# Mutating a minibinder against an Rrf2 family regulator

The target was a bacterial Rrf2 family transcriptional regulator.

Target sequence: MFTKSCDYGILATFYIANNSNEKKYVGLKEIADATSIPPHFLSKVLSILVKNKILSSTKGLNGGFKLKRNATKINMLDIIKAIDGTDIFDNCLLGLKECSDENPCLIHDHYKIIKEDFINLLSKETLQVLIEHLKNRENKN

Starting binder sequence: GRRRRSMRRLRRRLRRAAAFLRRLARVLIRFLENNGGDSPEAAERLLKRIYRFIRRLQDIINQ

A model of the two together, with the target as the first chain:
């Protein structure tokens, strides 16, 4: 179960996107301090995001993390799938292997509606849109 | 008996389903918080639908 890892992944990616650019990486300590994520847990989550090509990293004194792709090309669903895996929505909610559109369990059709709405909503919300939304709220204050 | 074991397995599966749905709800809540507190109407409707489904599962579990 990666619910906590998912929350940390979203928060950390959001911070990195706001505080890195083509020439600037954000270090682990800076991310941990800003997000209040325990550093050992943060390091694990960031490693997963690098492995899944959401972030890139470099070592050394000026090393750290930045986005691997443009913020317009990363959505919330990408982050969730990277941390929790690609199959989290494909499995029957009751764990029945024979469950399918052709052979539905008692809750299959209701869950399918929820799953499709969830996937659709989160696939439309890019990291760039979320960054711009937060910047607009900060300017209003 | 056999029927009692079958009901225990069903209840366990329904509890796991409810737990997964709560995880989806937490993701949506996080999404809404990161957008500055204003809920996109679609995200709010989906959150309500998820909570209604969780309650339905709990009713079945408690039978």
């Amino acid at each position: 179960m990666f619910t906590k890892s998912c929350d940390y992944g979203i928060l950390a990616t959001f911070y990195i996107a706001n505080n890195s650019n083509e020439k600037k990486y954000v270090g682990l300590k800076e991310i941990a301090d800003a997000t209040s994520i325990p550093p050992h847990f943060l390091s694990k989550v960031l490693s997963i995001l690098v492995k899944n090509k959401i972030l890139s990293s470099t070592k050394g004194l000026n090393g750290g993390f930045k986005l691997k792709r443009n913020a317009t090309k990363i959505n919330m669903l990408d982050i969730i799938k990277a941390i929790d895996g690609t199959d989290i929505f494909d499995n029957c909610l009751l764990g029945l292997k024979e469950c399918s559109d052709e052979n539905p369990c008692l809750i299959h059709d209701h869950y399918k509606i929820i799953k499709e709405d969830f996937i659709n909503l989160l696939s439309k919300e890019t990291l760039q849109v979320l960054i711009e939304h937060l910047k607009n709220r900060e300017n209003k204050n | 008996g056999r029927r009692r074991r079958s009901m225990r397995r069903l209840r366990r599966r329904l509890r796991r389903a409810a737990a997964f749905l709560r995880r989806l709800a937490r993701v949506l809540i996080r999404f809404l918080e990161n957008n500055g507190g204003d809920s996109p109407e679609a995200a709010e409707r989906l959150l309500k639908r998820i909570y209604r489904f969780i309650r339905r599962l709990q009713d079945i579990i408690n039978q």

All structures and outcomes here come from a prediction model, not from measurement, and real binding may differ.

## Candidate 1

The binder's V was changed to I at position 27, in the first helix, and N to S at position 35, in the loop. The pair was predicted to stabilize the complex greatly and gave the new working design. The starting binder had no reliable placement. Now I27 nestled among the target's C6, I10, I80 and F118, while S35 lay against its H133 and L134. The larger isoleucine may have filled a hydrophobic pocket, but neither mutation was tested alone.

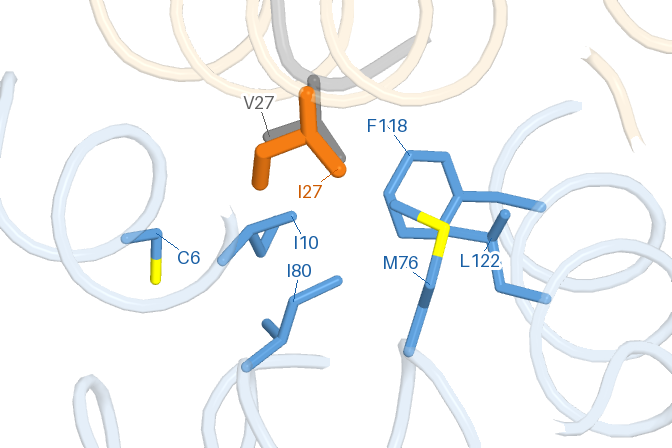
V to I at position 27 near target C6, I10, I80 and F118, with the old side chain gray, the new one orange and target residues blue. Throughout, dashed lines are the polar contacts of just the one model drawn; the text goes by what most predictions agree on, which may be fewer bonds.

## Candidate 2

This candidate combined F to L at position 31, in the first helix, with A to G at position 42, in the second. It was far inferior by the score and was discarded. L31 kept the phenylalanine's contacts with target M76, E125 and L130 but lost L122. Position 42 only grazed target L121 with either residue. Reduced packing, glycine's tendency to loosen helices, or both could have been responsible.

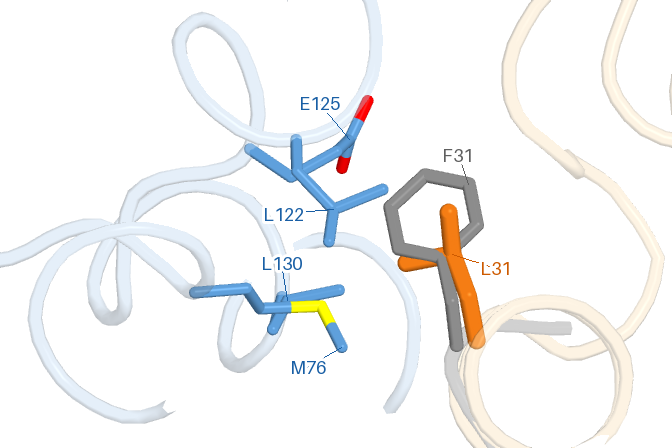
F to L at position 31, with target M76, L122, E125 and L130.

## Candidate 3

With L to M at position 14, in the first helix, and G to M at position 36, in the loop, the modelled interface deteriorated sharply. Both original residues had made only glancing contact, whereas M14 reached target L106 and M36 reached target F14 and L130. Meanwhile, binder N34 left F14, and binder S39 lost a hydrogen bond to target E125. The loop may have needed glycine's flexibility, although the two effects could not be separated.

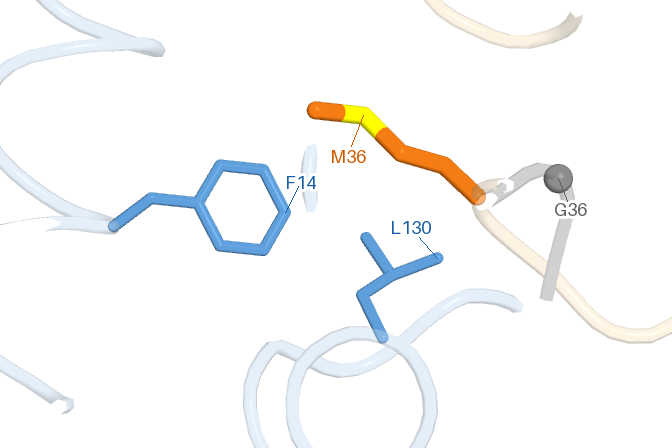
G to M at position 36, with target F14 and L130.

## Candidate 4

N to L at position 34, at the end of the first helix, was predicted to be advantageous. Both side chains rested on target F14, but nonpolar leucine was probably the better partner for an aromatic ring. Binder F31 also gained contact with target L121, although the loop lost hydrogen bonds to target E125. L34 joined the working design.

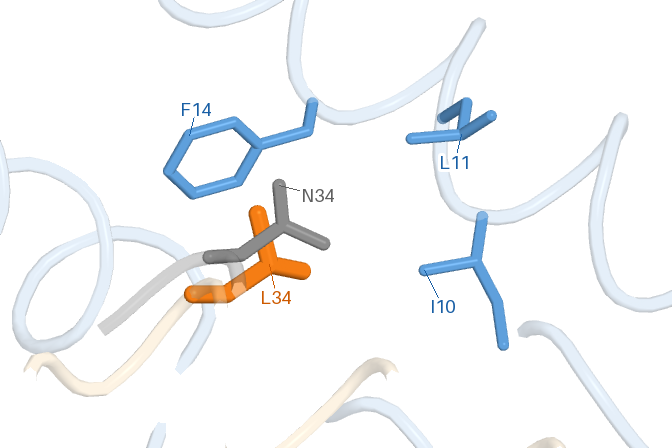
N to L at position 34, with target I10, L11 and F14.

## Candidate 5

I to R at position 27 was predicted to destabilize the complex severely. The arginine abandoned isoleucine's pocket, forming a salt bridge with target D7 and hydrogen bonds to the backbone of target F2 and T3. Binder R13, L14 and F20 lost contacts too. Polar bonds at the edge apparently could not replace hydrophobic burial, and I27 was retained.

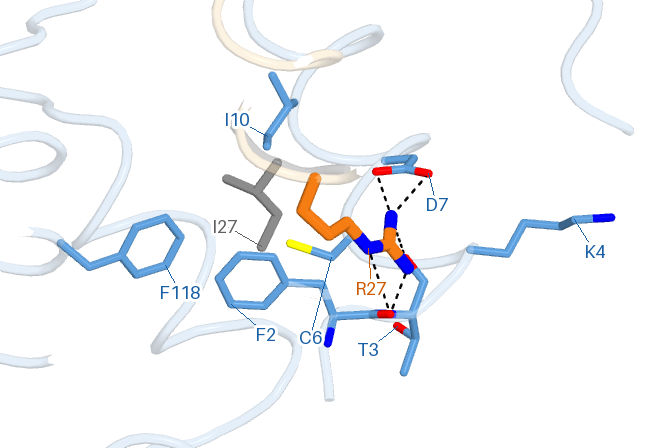
I to R at position 27, with target F2, T3, C6, D7, I10 and F118.

## Candidate 6

S to A at position 35 was paired with F to L at position 53, in the second helix. The combination was predicted to be highly damaging, and the binder no longer had a dependable pose. S35 had only brushed the target, whereas F53 had packed against its I107, H110, Y111 and I114. Losing that ring was a plausible cause, but the loop mutation may have contributed.

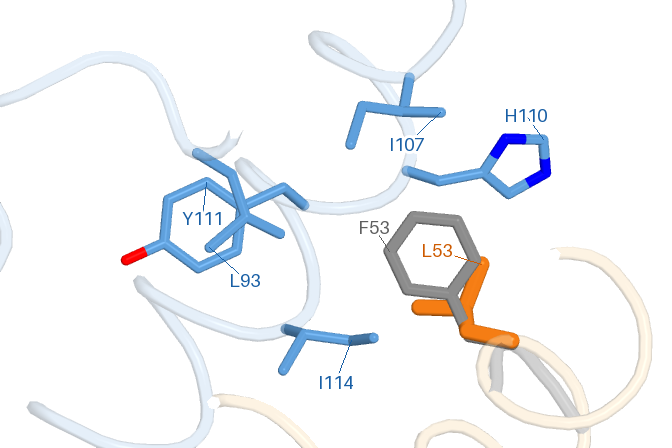
F to L at position 53, laid onto the earlier design's pose, with target I107, H110, Y111 and I114.

## Candidate 7

L to Y at position 46, in the second helix, was inferior by the score. Leucine had sat against target I114, D117 and F118. The binder now docked differently, with tyrosine touching target L121, E125 and L130 and hydrogen bonding to the L121 backbone. The ring may have been too bulky for the original site.

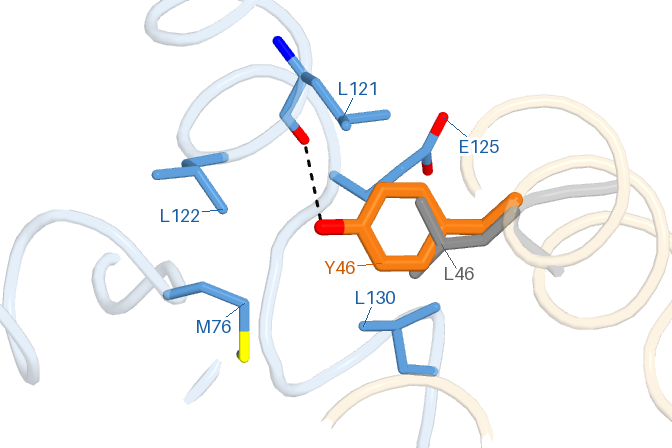
L to Y at position 46, the old binder laid onto the new pose, with target L121, E125 and L130.

## Candidate 8

The modelled interface deteriorated greatly after R to F at position 13, in the first helix. Arginine had hydrogen bonded to the backbone of target L94 and G95 and packed on L94 and L96. Phenylalanine instead met target M1, L93 and Y111 in a different pose. Its side chain could not donate hydrogen bonds, which probably removed an anchor on this target loop.

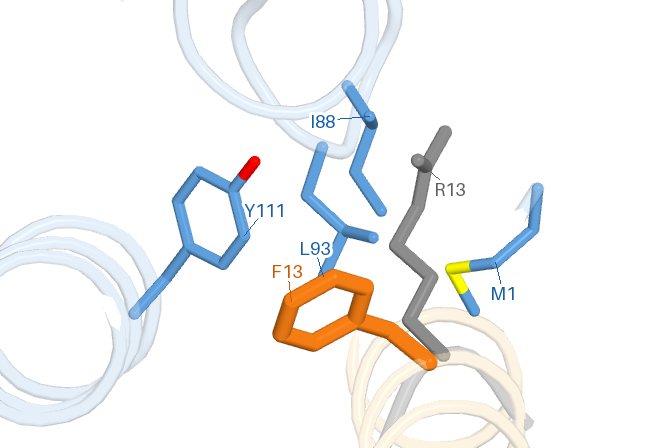
R to F at position 13, the old binder laid onto the new pose, with target M1, L93 and Y111.

## Candidate 9

I to H at position 27, together with R to Y at position 49 in the second helix, was predicted to destabilize the complex strongly. I27 had occupied its pocket and R49 had leaned on target I114, but the candidate could not be placed with confidence. Polar histidine probably suited the pocket poorly, as arginine had, though tyrosine's share was unknown.

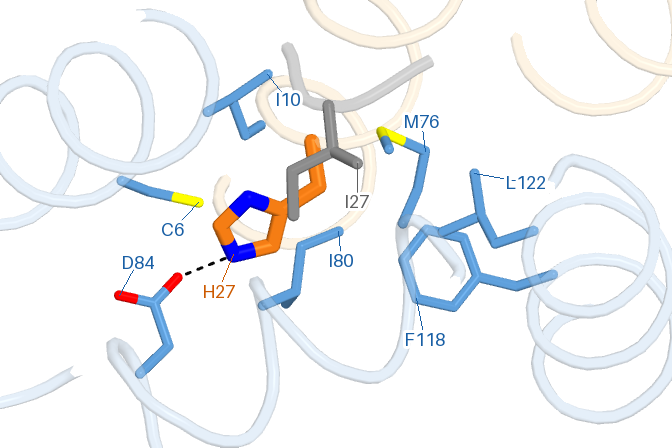
I to H at position 27, with target C6, I10, I80 and F118.

## Candidate 10

R to V at position 30, in the first helix, was superior by the score and entered the working design. Arginine had formed a salt bridge with target D7 and touched L11. Valine packed against D7, I10 and L11, while binder R26 took over the salt bridge and hydrogen bonded to the target's T3 backbone. The gain probably came from adding nonpolar packing while a neighbor paired with the charge.

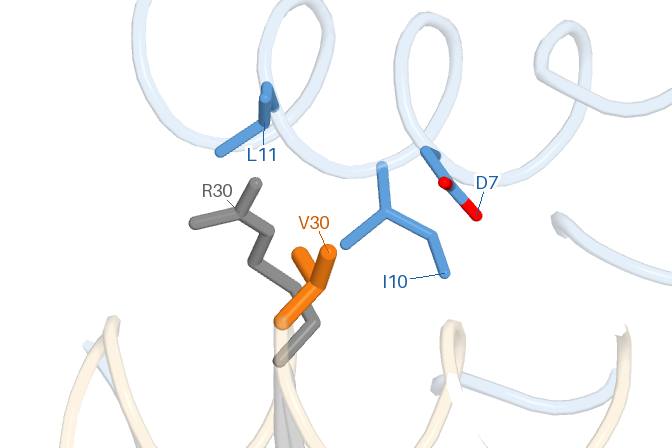
R to V at position 30, with target D7, I10 and L11.

## Candidate 11

R to F at position 56, in the second helix, was predicted to be tolerated, with no clear gain. A hydrogen bond to target H110 gave way to a faint contact with target I107, and binder F53 picked up target L93. The bond therefore seemed dispensable, but the working design kept R56.

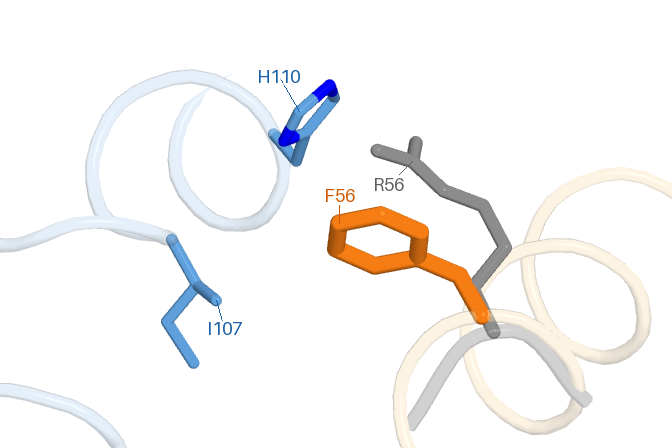
R to F at position 56, with target I107 and H110.

## Candidate 12

Changing R to F at position 26, in the first helix, was predicted to be damaging. The ring lay against target D7 but could replace neither the salt bridge to it nor the hydrogen bond to target T3. Binder V30 also lost its packing, suggesting that R26 helped seat this stretch of helix. The mutation was dropped.

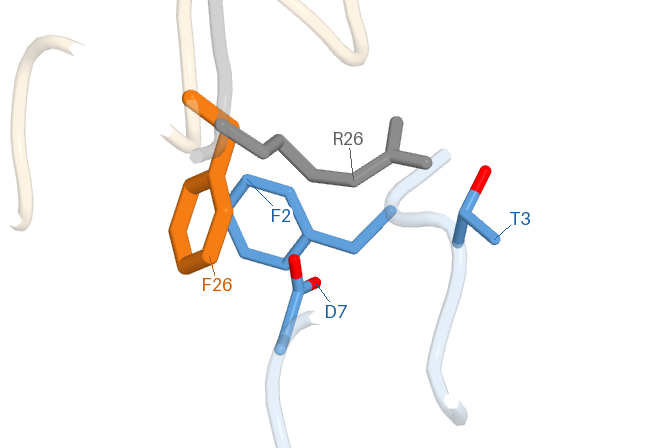
R to F at position 26, with target F2, T3 and D7.

## Candidate 13

F to Y at position 31 left the modelled interface about as good as before. Tyrosine preserved the packing on target M76, L122, E125 and L130 and added a hydrogen bond to E125. That bond may only have repaid the cost of taking the hydroxyl out of water. F31 stayed.

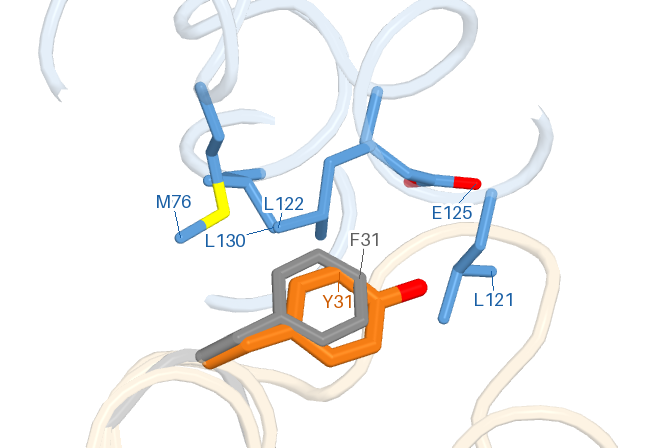
F to Y at position 31, with target M76, L122, E125 and L130.

## Candidate 14

R to Q at position 13 was about level by the score and was not adopted. Glutamine kept the packing and backbone hydrogen bond at target L94, while giving up G95 and L96. Set beside the phenylalanine result, this suggested that a hydrogen bond donor mattered more than a positive charge.

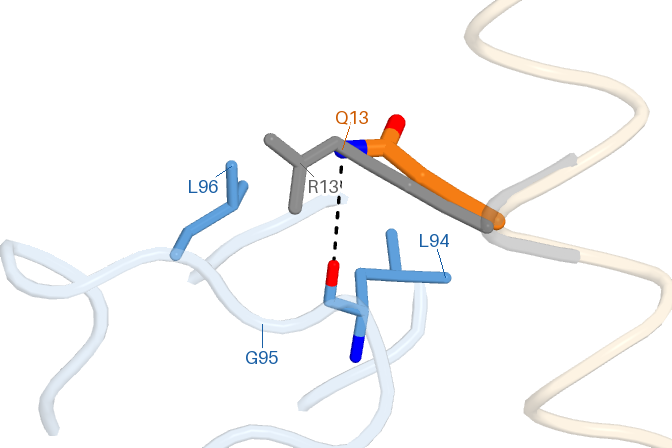
R to Q at position 13, with target L94, G95 and L96.

## Candidate 15

L to R at position 24, in the first helix, came with D to R at position 38, in the loop. The modelled interface deteriorated. L24 had packed on target F89 and F118. R24 lost F89 and formed a salt bridge with target D84, while binder R23 lost its own. D38 had hydrogen bonded to target H133 and, through its backbone, to E125. R38 removed the like-charge pairing with E125 but made no lasting contact. Either mutation could have caused the decline.

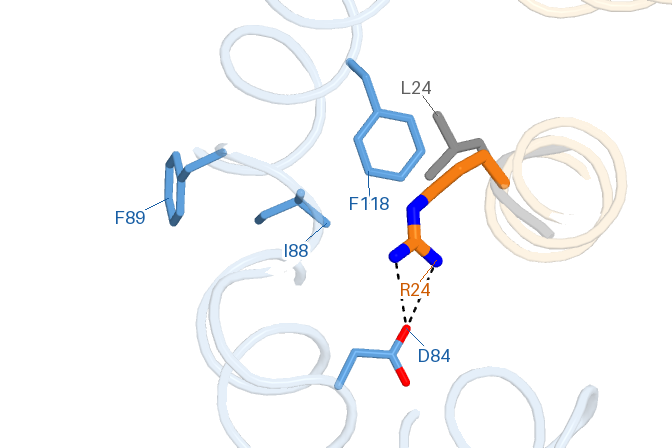
L to R at position 24, with target D84, I88, F89 and F118.

## Candidate 16

L to V at position 21, in the first helix, and F to Y at position 31 were together predicted to be tolerated, without benefit. Position 21 traded contact with target L93 for Y111, and Y31 again kept its packing and hydrogen bonded to target E125. Since Y31 alone had been neutral, position 21 seemed able to accept a smaller nonpolar residue. Neither mutation was kept.

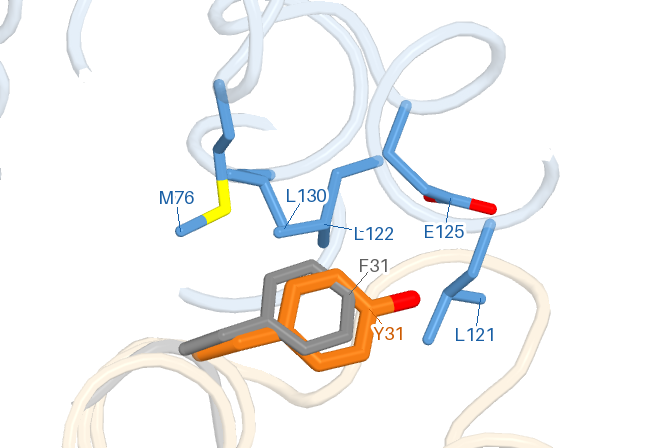
F to Y at position 31, with target M76, L121, L122, E125 and L130.

## The resulting design

Candidate 10 was the best overall and far superior to the start by the score, with a confidently predicted interface. It carried I27, V30, L34 and S35.

Final binder sequence: GRRRRSMRRLRRRLRRAAAFLRRLARILIVFLELSGGDSPEAAERLLKRIYRFIRRLQDIINQ

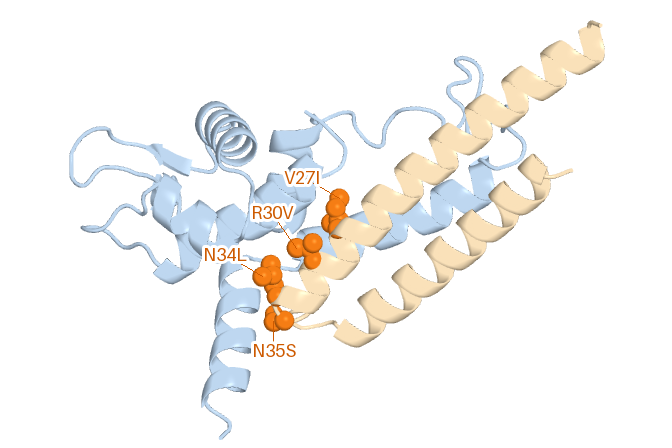
The whole final complex, with the target pale blue, the binder pale orange and side chains that differ from the start as orange spheres.

## What this target wants from a binder

The predictions favored a broad hydrophobic face on the binder's first helix: isoleucine at 27 in the pocket of target C6, I10, I80 and F118, valine at 30 beside target I10 and L11, and leucine at 34 on target F14. Either phenylalanine or tyrosine served at 31. Binder F20 and L24 extended this face over target F89, while L46 and F53 in the second helix covered the patch around target I114.

At the edges, the model preferred arginine at 26 to pair with target D7, and a hydrogen bond donor at 13 for the target's L94 backbone. Positions 21 and 56 appeared more forgiving.

The predictions argued against polar residues at 27, tyrosine at 46, and phenylalanine at 13 or 26. Shrinking the rings at 31 or 53, replacing G36 and placing arginine at 24 or 38 were also disfavored, though each was seen only alongside another mutation. A new hydrogen bond or salt bridge was no guarantee of predicted gain, especially when it came at the cost of hydrophobic packing.